# Fitting a nanobody to Immunity protein 22

This site on Immunity protein 22 from Eubacterium mixes acidic side chains with tyrosines, nonpolar patches and exposed backbone. A binder must cover the greasy surfaces without stranding a charge or a hydrogen-bonding group. All structures and binding outcomes here come from computation, not measurement.

Target: MFCQSDVFWNNISEQNVSGDDIAEYIYSSDYLNTQNPTEYCEIENEYNPDLIRYFFEAEKYQTEEEYKEIFFQGFLDGDIDKKEYYAAELAFKNLINILSVKSNVYVYYEFLAPIDKNSPFHNSSDVDFDFEFVKSNQGKFVQIVDKFKLEQISILFAREIVIGYLIFDNIKSVLVCSGMHGYILSAEKLNRKLLNDISSQVRIEKVY

Starting nanobody: EVQLVESGGGLVQAGGSLRLSCVASGITLSNRAVAWYRQPPGNERDWVATILGPIAKYADSVKGRFTVSRDNAKNTLYLQMNSLEPEDTATYYCWDNRGEIWGQGTLVTVSS

Backbone model:
Amino acid sequence: MFCQSDVFWNNISEQNVSGDDIAEYIYSSDYLNTQNPTEYCEIENEYNPDLIRYFFEAEKYQTEEEYKEIFFQGFLDGDIDKKEYYAAELAFKNLINILSVKSNVYVYYEFLAPIDKNSPFHNSSDVDFDFEFVKSNQGKFVQIVDKFKLEQISILFAREIVIGYLIFDNIKSVLVCSGMHGYILSAEKLNRKLLNDISSQVRIEKVY
Amino acid sequence: EVQLVESGGGLVQAGGSLRLSCVASGITLSNRAVAWYRQPPGNERDWVATILGPIAKYADSVKGRFTVSRDNAKNTLYLQMNSLEPEDTATYYCWDNRGEIWGQGTLVTVSS
Repeated sequence: MFCQSDVFWNNISEQNVSGDDIAEYIYSSDYLNTQNPTEYCEIENEYNPDLIRYFFEAEKYQTEEEYKEIFFQGFLDGDIDKKEYYAAELAFKNLINILSVKSNVYVYYEFLAPIDKNSPFHNSSDVDFDFEFVKSNQGKFVQIVDKFKLEQISILFAREIVIGYLIFDNIKSVLVCSGMHGYILSAEKLNRKLLNDISSQVRIEKVY
Repeated sequence: EVQLVESGGGLVQAGGSLRLSCVASGITLSNRAVAWYRQPPGNERDWVATILGPIAKYADSVKGRFTVSRDNAKNTLYLQMNSLEPEDTATYYCWDNRGEIWGQGTLVTVSS
């Protein structure tokens, strides 16, 4: 008999998973049942304590002011002076590629806001998005087989066009992104070689 | 039947605070992206904030002043609005992105 983690990951492999199932797996029951998840005391317990949590951050900066000037409040098309932004975007994309090696990759996402004429989705001419695929699969649990589409999806998360989760079955890990930083929530300790590869691209540290 | 019902709007002086509520029925808010929008008089609806799980994102104009949150047990979305300014005057709507469902709205008027 498999443990609770094995039940979730068996359902993943058969693509029998909803956004509810993902949330119930990665968040703590206290968080899911919190009456008002304010900053006061429930934040420390928002994730499932049975999962190993790694903080990751692709953004590189020296001061909070530099962070705000370069990375705060999303992406603006046509900014030619933001090499630090694009370096972080590349690092984040490389993180996703590293995590995807020998894994089936699944995604669940929703648009941050309705797509309209001012959306970064329409103003990201530097990326050849498969718009029909991206729009039609919002709110669905989807396997991403094509590496080109995975790179497009990575950029959608990096630019905060979408919000959601990336799921890597071989390493039993869920990536929860807030732009280009967030958490890797893993059922098993990530091996040292994988962590070394990740750390070559982004800041990563285990959260105790 | 899916319904989103906003409440908590009213008249408040500049610098004041209000807390808006959006009670959902027919859907579960904890597992989906839900948002606040506002429609200033004579203008189009503007995005205010979106929450999915513990991740919350805000429009530049409200960041630091507004906080979106959720009570999963009551299936209710909240918008805490502090340091209100006259330009925050609008009808505020909650939005279920996946279902493309709007609430009826609640009017917030900020006087100088």

Numbering runs sequentially along each chain, not by an antibody scheme. Changes are always in the binder, and the partners they contact belong to the target. Each mutant is built on the current lead and compared with it.

## CDR1, CDR2 and the tyrosine patch

What does Ser30Asp/Pro54Gly/Lys57Arg do to the starting design?

Prediction: Binding is improved, and this mutant becomes the current lead. Gly54 trades proline's packing against target Tyr27 and Tyr31 for a backbone hydrogen bond to Tyr31. Arg57 keeps the salt bridge to Glu160 but drops a hydrogen bond to Ser178, while Asp30 only grazes Asp20. The binder shifts, bringing its Ile55 against Gly164 and Tyr165. Glycine's flexibility may allow this, though no change is isolated.

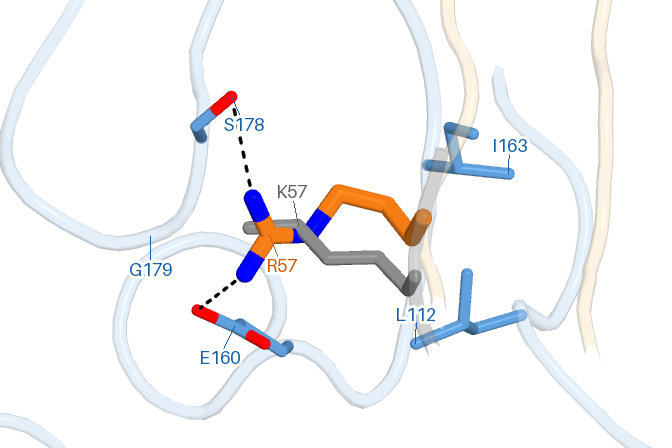
Lys57Arg near target Leu112, Glu160 and Ser178, with the old side chain gray, the new one orange and the target's residues blue. The close-ups each come from a single predicted structure, whose polar contacts are dashed; some don't hold up in repeat predictions, and the text doesn't count them.

How does Asp30Ser/Asn31Gly/Gly54Ile/Ala56Lys fare?

Prediction: It comes out behind. Ile54 packs against target Tyr27, Tyr31 and Tyr47, and Lys56 finds no steady partner. The binder moves, and its Leu52 loses Tyr108 while Ile55 loses Gly164 and Tyr165. The new packing may cost more than it returns.

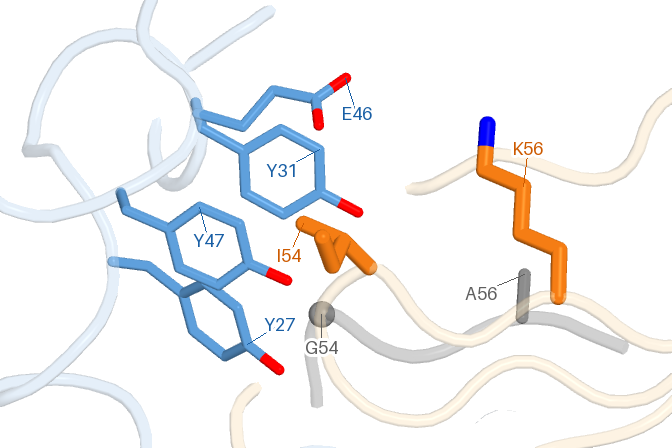
Gly54Ile/Ala56Lys with target Tyr27, Tyr31 and Tyr47.

## CDR3 and the surface around Glu110

What follows from Ala33Met/Gly53Thr/Asn97Tyr/Arg98Tyr?

Prediction: Binding is greatly reduced, with no reliable pose. In the lead, binder Ala33 sits against Glu110, Arg98 forms a salt bridge with it, and Asn97 hydrogen-bonds to the Phe111 backbone. Added bulk and lost charge could both disrupt this cluster.

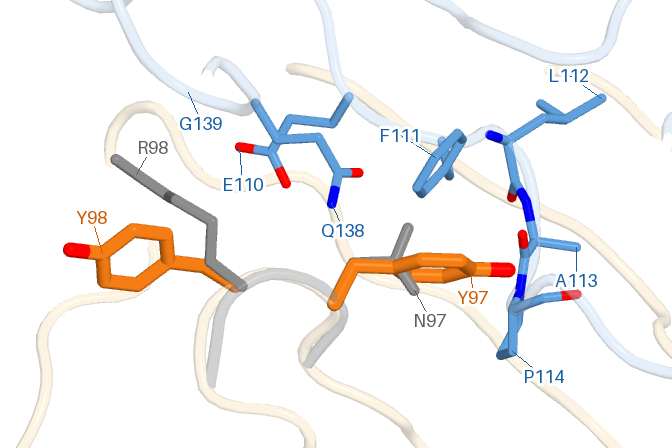
Asn97Tyr/Arg98Tyr overlaid on the lead's pose, near target Glu110, Phe111 and Gly139.

What is the effect of Asp30Thr/Thr50Asn/Arg98Leu?

Prediction: It is strongly negative, and the binder's placement becomes uncertain. The lead's Thr50 both packs against Leu112 and hydrogen-bonds to its backbone, a double role that asparagine may not fill. Leucine also cannot pair with Glu110.

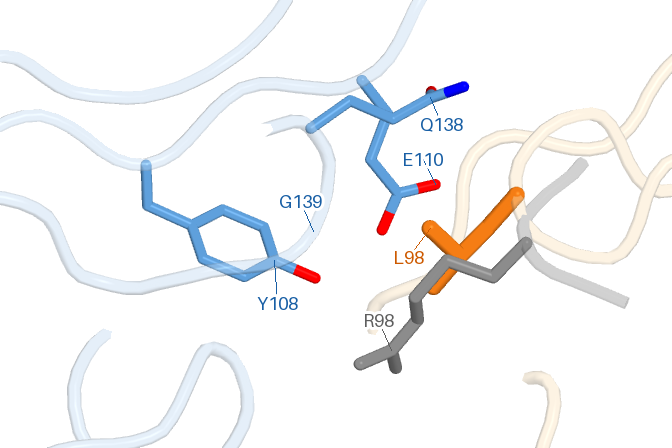
Arg98Leu near target Tyr108, Glu110 and Gly139.

## The nonpolar patch and its neighbors

Where does Thr50Ile/Gly54Glu/Ile55Thr land?

Prediction: Far behind, without a dependable complex. The lead's Ile55 covers Ile163, Gly164, Tyr165 and Val176, a surface probably ill suited to the smaller, polar threonine. Ile50 also lacks the hydroxyl for bonding to Leu112.

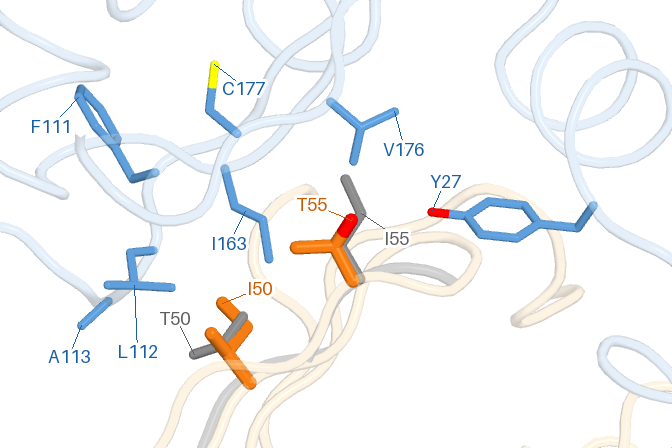
Ile55Thr/Thr50Ile overlaid on the lead's pose, near target Leu112, Ile163 and Val176.

What happens with Asn31Arg/Arg32Leu/Ile55Val/Glu100Gly?

Prediction: Binding weakens sharply, and no clear pose emerges. Valine shortens the side chain on the nonpolar patch, Gly100 forfeits a salt bridge to Lys135, and arginine may crowd the spot where binder Asn31 meets Asp20 and Tyr108.

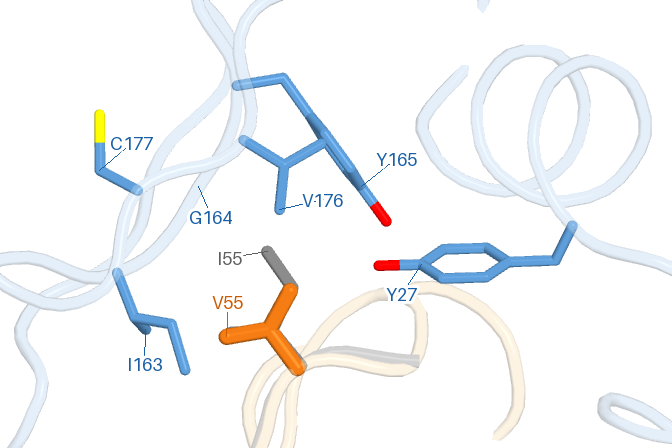
Ile55Val overlaid on the lead's pose, near target Ile163, Tyr165 and Val176.

How does Ala33Ser/Arg98Lys compare?

Prediction: Binding is much diminished, and the model cannot place the binder reliably. Both positions meet Glu110 in the lead. Serine adds a hydroxyl to a close contact, while lysine keeps the charge but offers fewer hydrogen bonds than arginine.

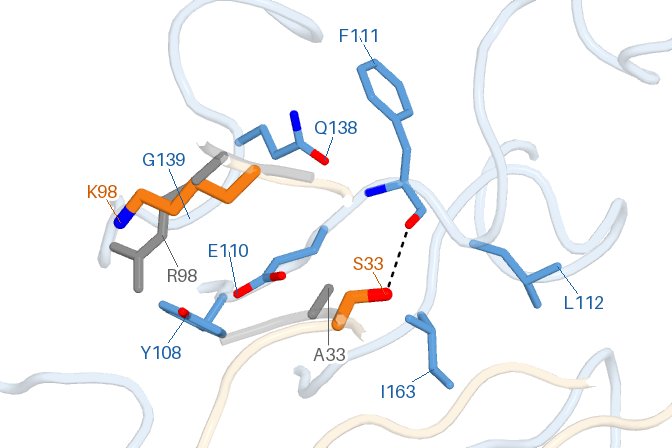
Arg98Lys/Ala33Ser around target Tyr108, Glu110 and Gly139.

What does Gly53Ser/Asn97Tyr bring?

Prediction: A large negative effect, with no settled pose. The lead's Gly53 only brushes Tyr165, whereas Asn97 bonds to the Phe111 backbone. Both Tyr97 mutants lose the pose, suggesting that the ring fits poorly, but both also replace Gly53.

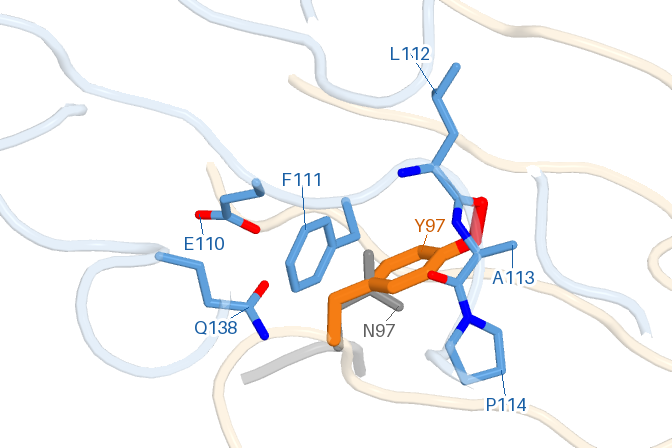
Asn97Tyr near target Phe111, Leu112 and Ala113.

How does Asp30Leu/Leu52Val/Ile55Pro turn out?

Prediction: It falls far behind and has no trustworthy pose. Valine may not reach Leu52's partners, Tyr108 and Ile163. Proline replaces the main contact with the nonpolar patch and constrains the CDR2 backbone.

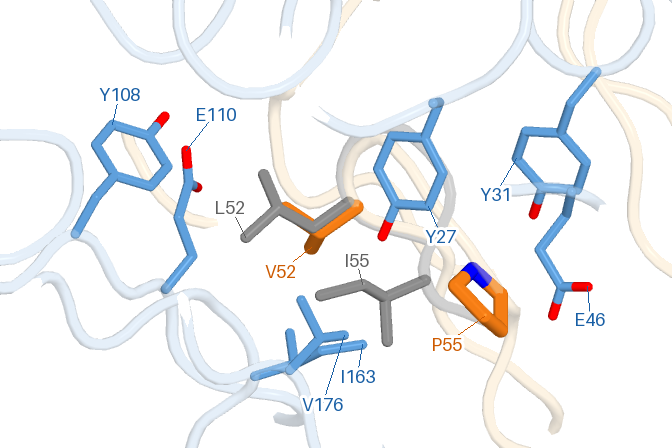
Ile55Pro/Leu52Val near target Tyr108, Ile163 and Val176.

## From Asp20 to Gly139

What comes of Asp30Asn/Arg98Lys?

Prediction: Binding is essentially unchanged, and the lead stays. Asn30 packs against Asp20, while Lys98 loses the salt bridge and merely skims Glu110 and Gly139. New framework contacts with Gln35, Pro37 and Tyr40 may compensate. Since lysine is tolerated here, Ala33Ser becomes the likelier cause of the Ala33Ser/Arg98Lys result.

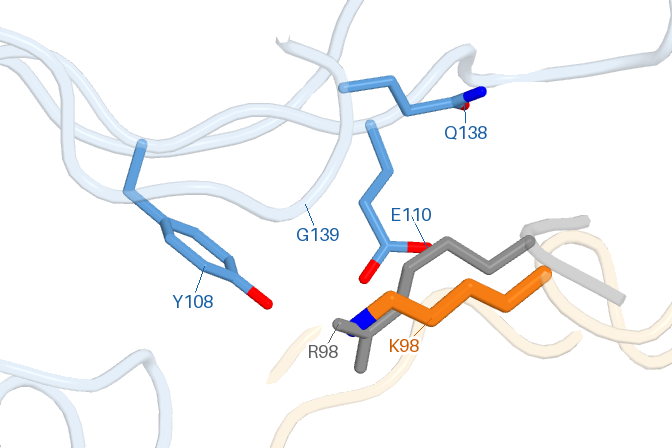
Arg98Lys beside target Glu110, Gln138 and Gly139.

What does Thr50Ile/Gly54Tyr do?

Prediction: It weakens binding. Ile50 still packs against Leu112 but loses the hydrogen bond. Tyr54 spreads across target Ala23, Tyr27, Tyr31 and Leu32, yet the binder shifts and its Trp47, Leu52 and Ile55 each lose a contact. As with Ile54, bulk here may displace the binder.

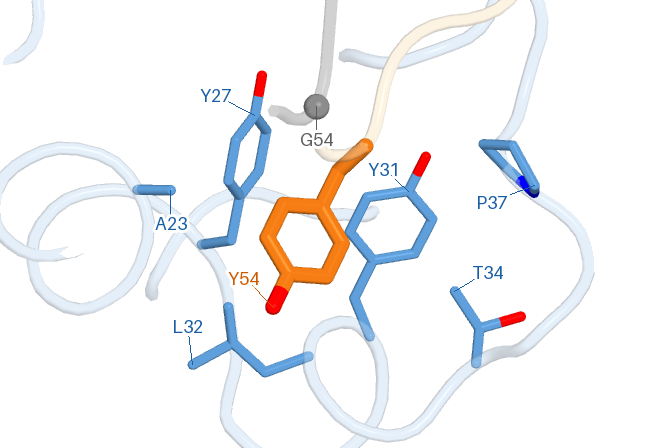
Gly54Tyr among target Ala23, Tyr27, Tyr31 and Leu32.

Where does Asp30Lys/Gly53Trp/Asn97Val/Arg98Met stand?

Prediction: It comes out behind. Lys30 hardly reaches Asp20, although Trp53 hydrogen-bonds to it and packs against Ala23. Val97 and Met98 keep contact with Phe111 and Glu110 respectively, but give up hydrogen bonds and a salt bridge. Packing seems an inadequate substitute.

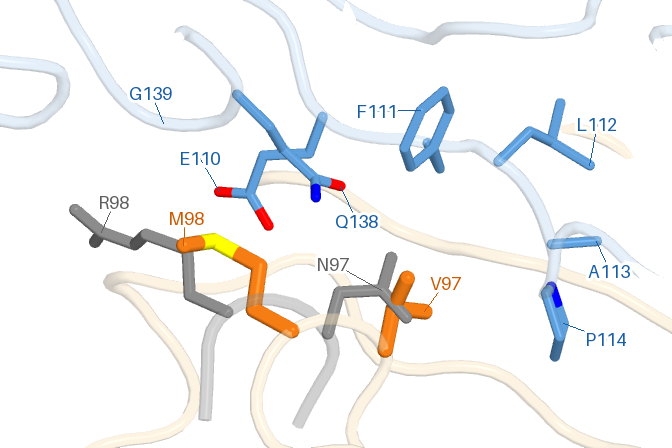
Arg98Met/Asn97Val near target Glu110, Phe111 and Gly139.

## Around Tyr108, Glu160 and Tyr165

What is the outcome of Asn31Arg/Arg32Asn/Leu52Met/Gly54Arg?

Prediction: Binding is severely reduced, with no credible pose. Long arginines replace small residues that make backbone hydrogen bonds to target Tyr108 and Tyr31. Crowding is plausible, but the four changes cannot be separated.

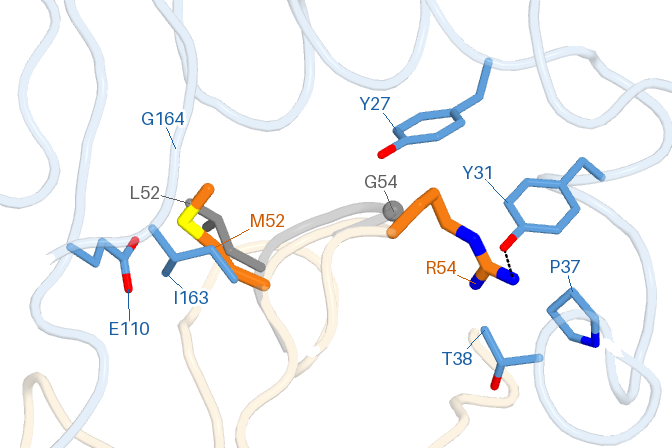
Leu52Met/Gly54Arg near target Tyr27, Tyr31 and Ile163.

How does Ala33Tyr/Gly54Glu/Arg57Thr/Asn97Met perform?

Prediction: It trails by a wide margin, and the pose is unresolved. Thr57 cannot keep the salt bridge to Glu160, Met97 lacks asparagine's hydrogen-bonding amide, and Tyr33 may be too large beside Glu110.

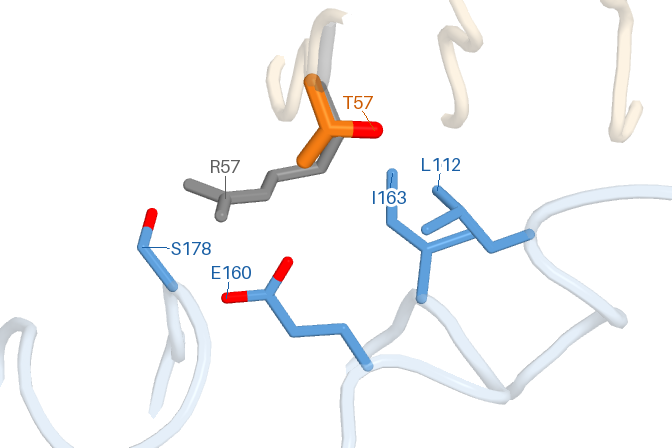
Arg57Thr overlaid on the lead's pose, near target Leu112, Glu160 and Ser178.

What results from Asn31Gly/Leu52Met/Gly53Asp/Ala56Lys?

Prediction: Binding is strengthened, making this mutant the current lead. Met52 keeps leucine's partners and adds Glu110, Gly164 and Tyr165. Asp53 hydrogen-bonds to Tyr165, Gly31 retains the backbone bond to Tyr108, and Lys56 grazes target Tyr31. Methionine's flexible reach and the new bond are plausible contributors, though neither is tested alone.

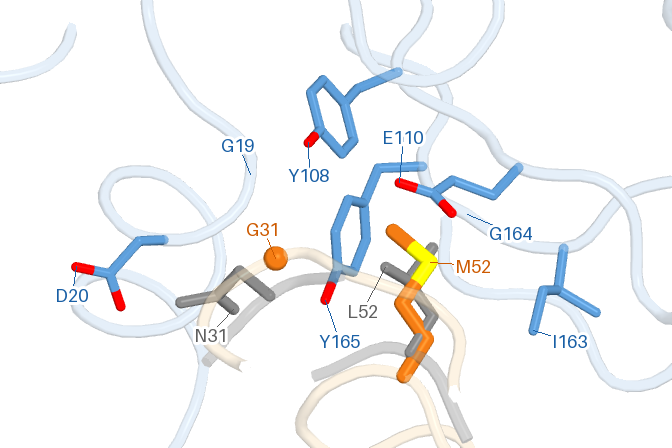
Leu52Met/Asn31Gly with target Asp20, Tyr108, Ile163 and Tyr165.

## CDR3 and the loop at Pro114

What does Trp95Ile/Gly99Asn do?

Prediction: It boosts binding greatly and becomes the current lead. Ile95 scarcely touches Pro114, which tryptophan packed against, and Asn99 has no steady partner. Binder Tyr37 gains Ala113, while Asp30 gains Ala23 but nears the like-charged Glu24. These contacts do not explain so large a gain.

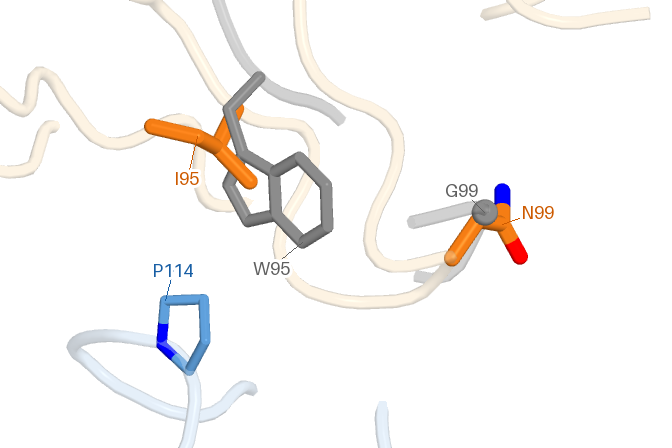
Trp95Ile/Gly99Asn with target Pro114.

How does Thr28His/Asp30Pro/Asp53Glu/Asn97Arg fare?

Prediction: The effect is strongly negative, leaving no reliable pose. The lead's Asn97 bonds to the backbones of Phe111 and Leu112, and its Asp53 bonds to Tyr165. Longer side chains may overshoot these partners, and proline may distort CDR1.

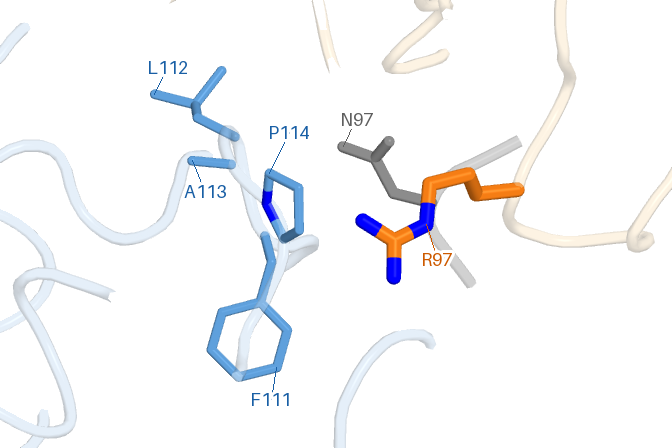
Asn97Arg near target Phe111, Leu112 and Ala113.

## What the target asks of a binder

The best design carries Ser30Asp/Asn31Gly/Leu52Met/Gly53Asp/Pro54Gly/Ala56Lys/Lys57Arg/Trp95Ile/Gly99Asn. Its modelled interface is confident, and its predicted binding is far better than the starting design's.

Final nanobody: EVQLVESGGGLVQAGGSLRLSCVASGITLDGRAVAWYRQPPGNERDWVATIMDGIKRYADSVKGRFTVSRDNAKNTLYLQMNSLEPEDTATYYCIDNRNEIWGQGTLVTVSS

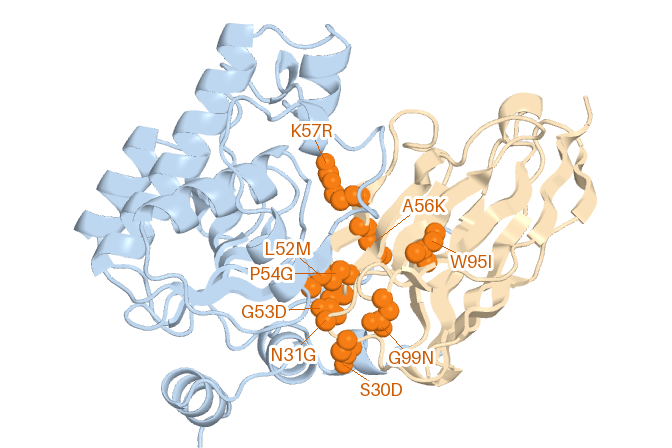
The final complex, with the target pale blue, the binder pale orange and side chains that differ from the start as orange spheres.

The predictions favor nonpolar Met52 and Ile55 over the target's Ile163–Tyr165 patch, with framework Tyr37 and Trp47 covering Leu112–Pro114. They favor short polar side chains for hydrogen bonding: Thr50 and Asn97 to the target backbone, and Asp53 to Tyr165. Arg57 and Arg98 answer Glu160 and Glu110, although a Lys98 mutant holds level. Binder positions 31, 33 and 54 do best when small, and Ile95 with Asn99 is preferred for reasons that remain unclear.

The predictions argue against enlarging Ala33 or Gly54, shortening Ile55, and replacing Thr50 or Asn97. Because every mutant combines changes, these single-position lessons remain inferences.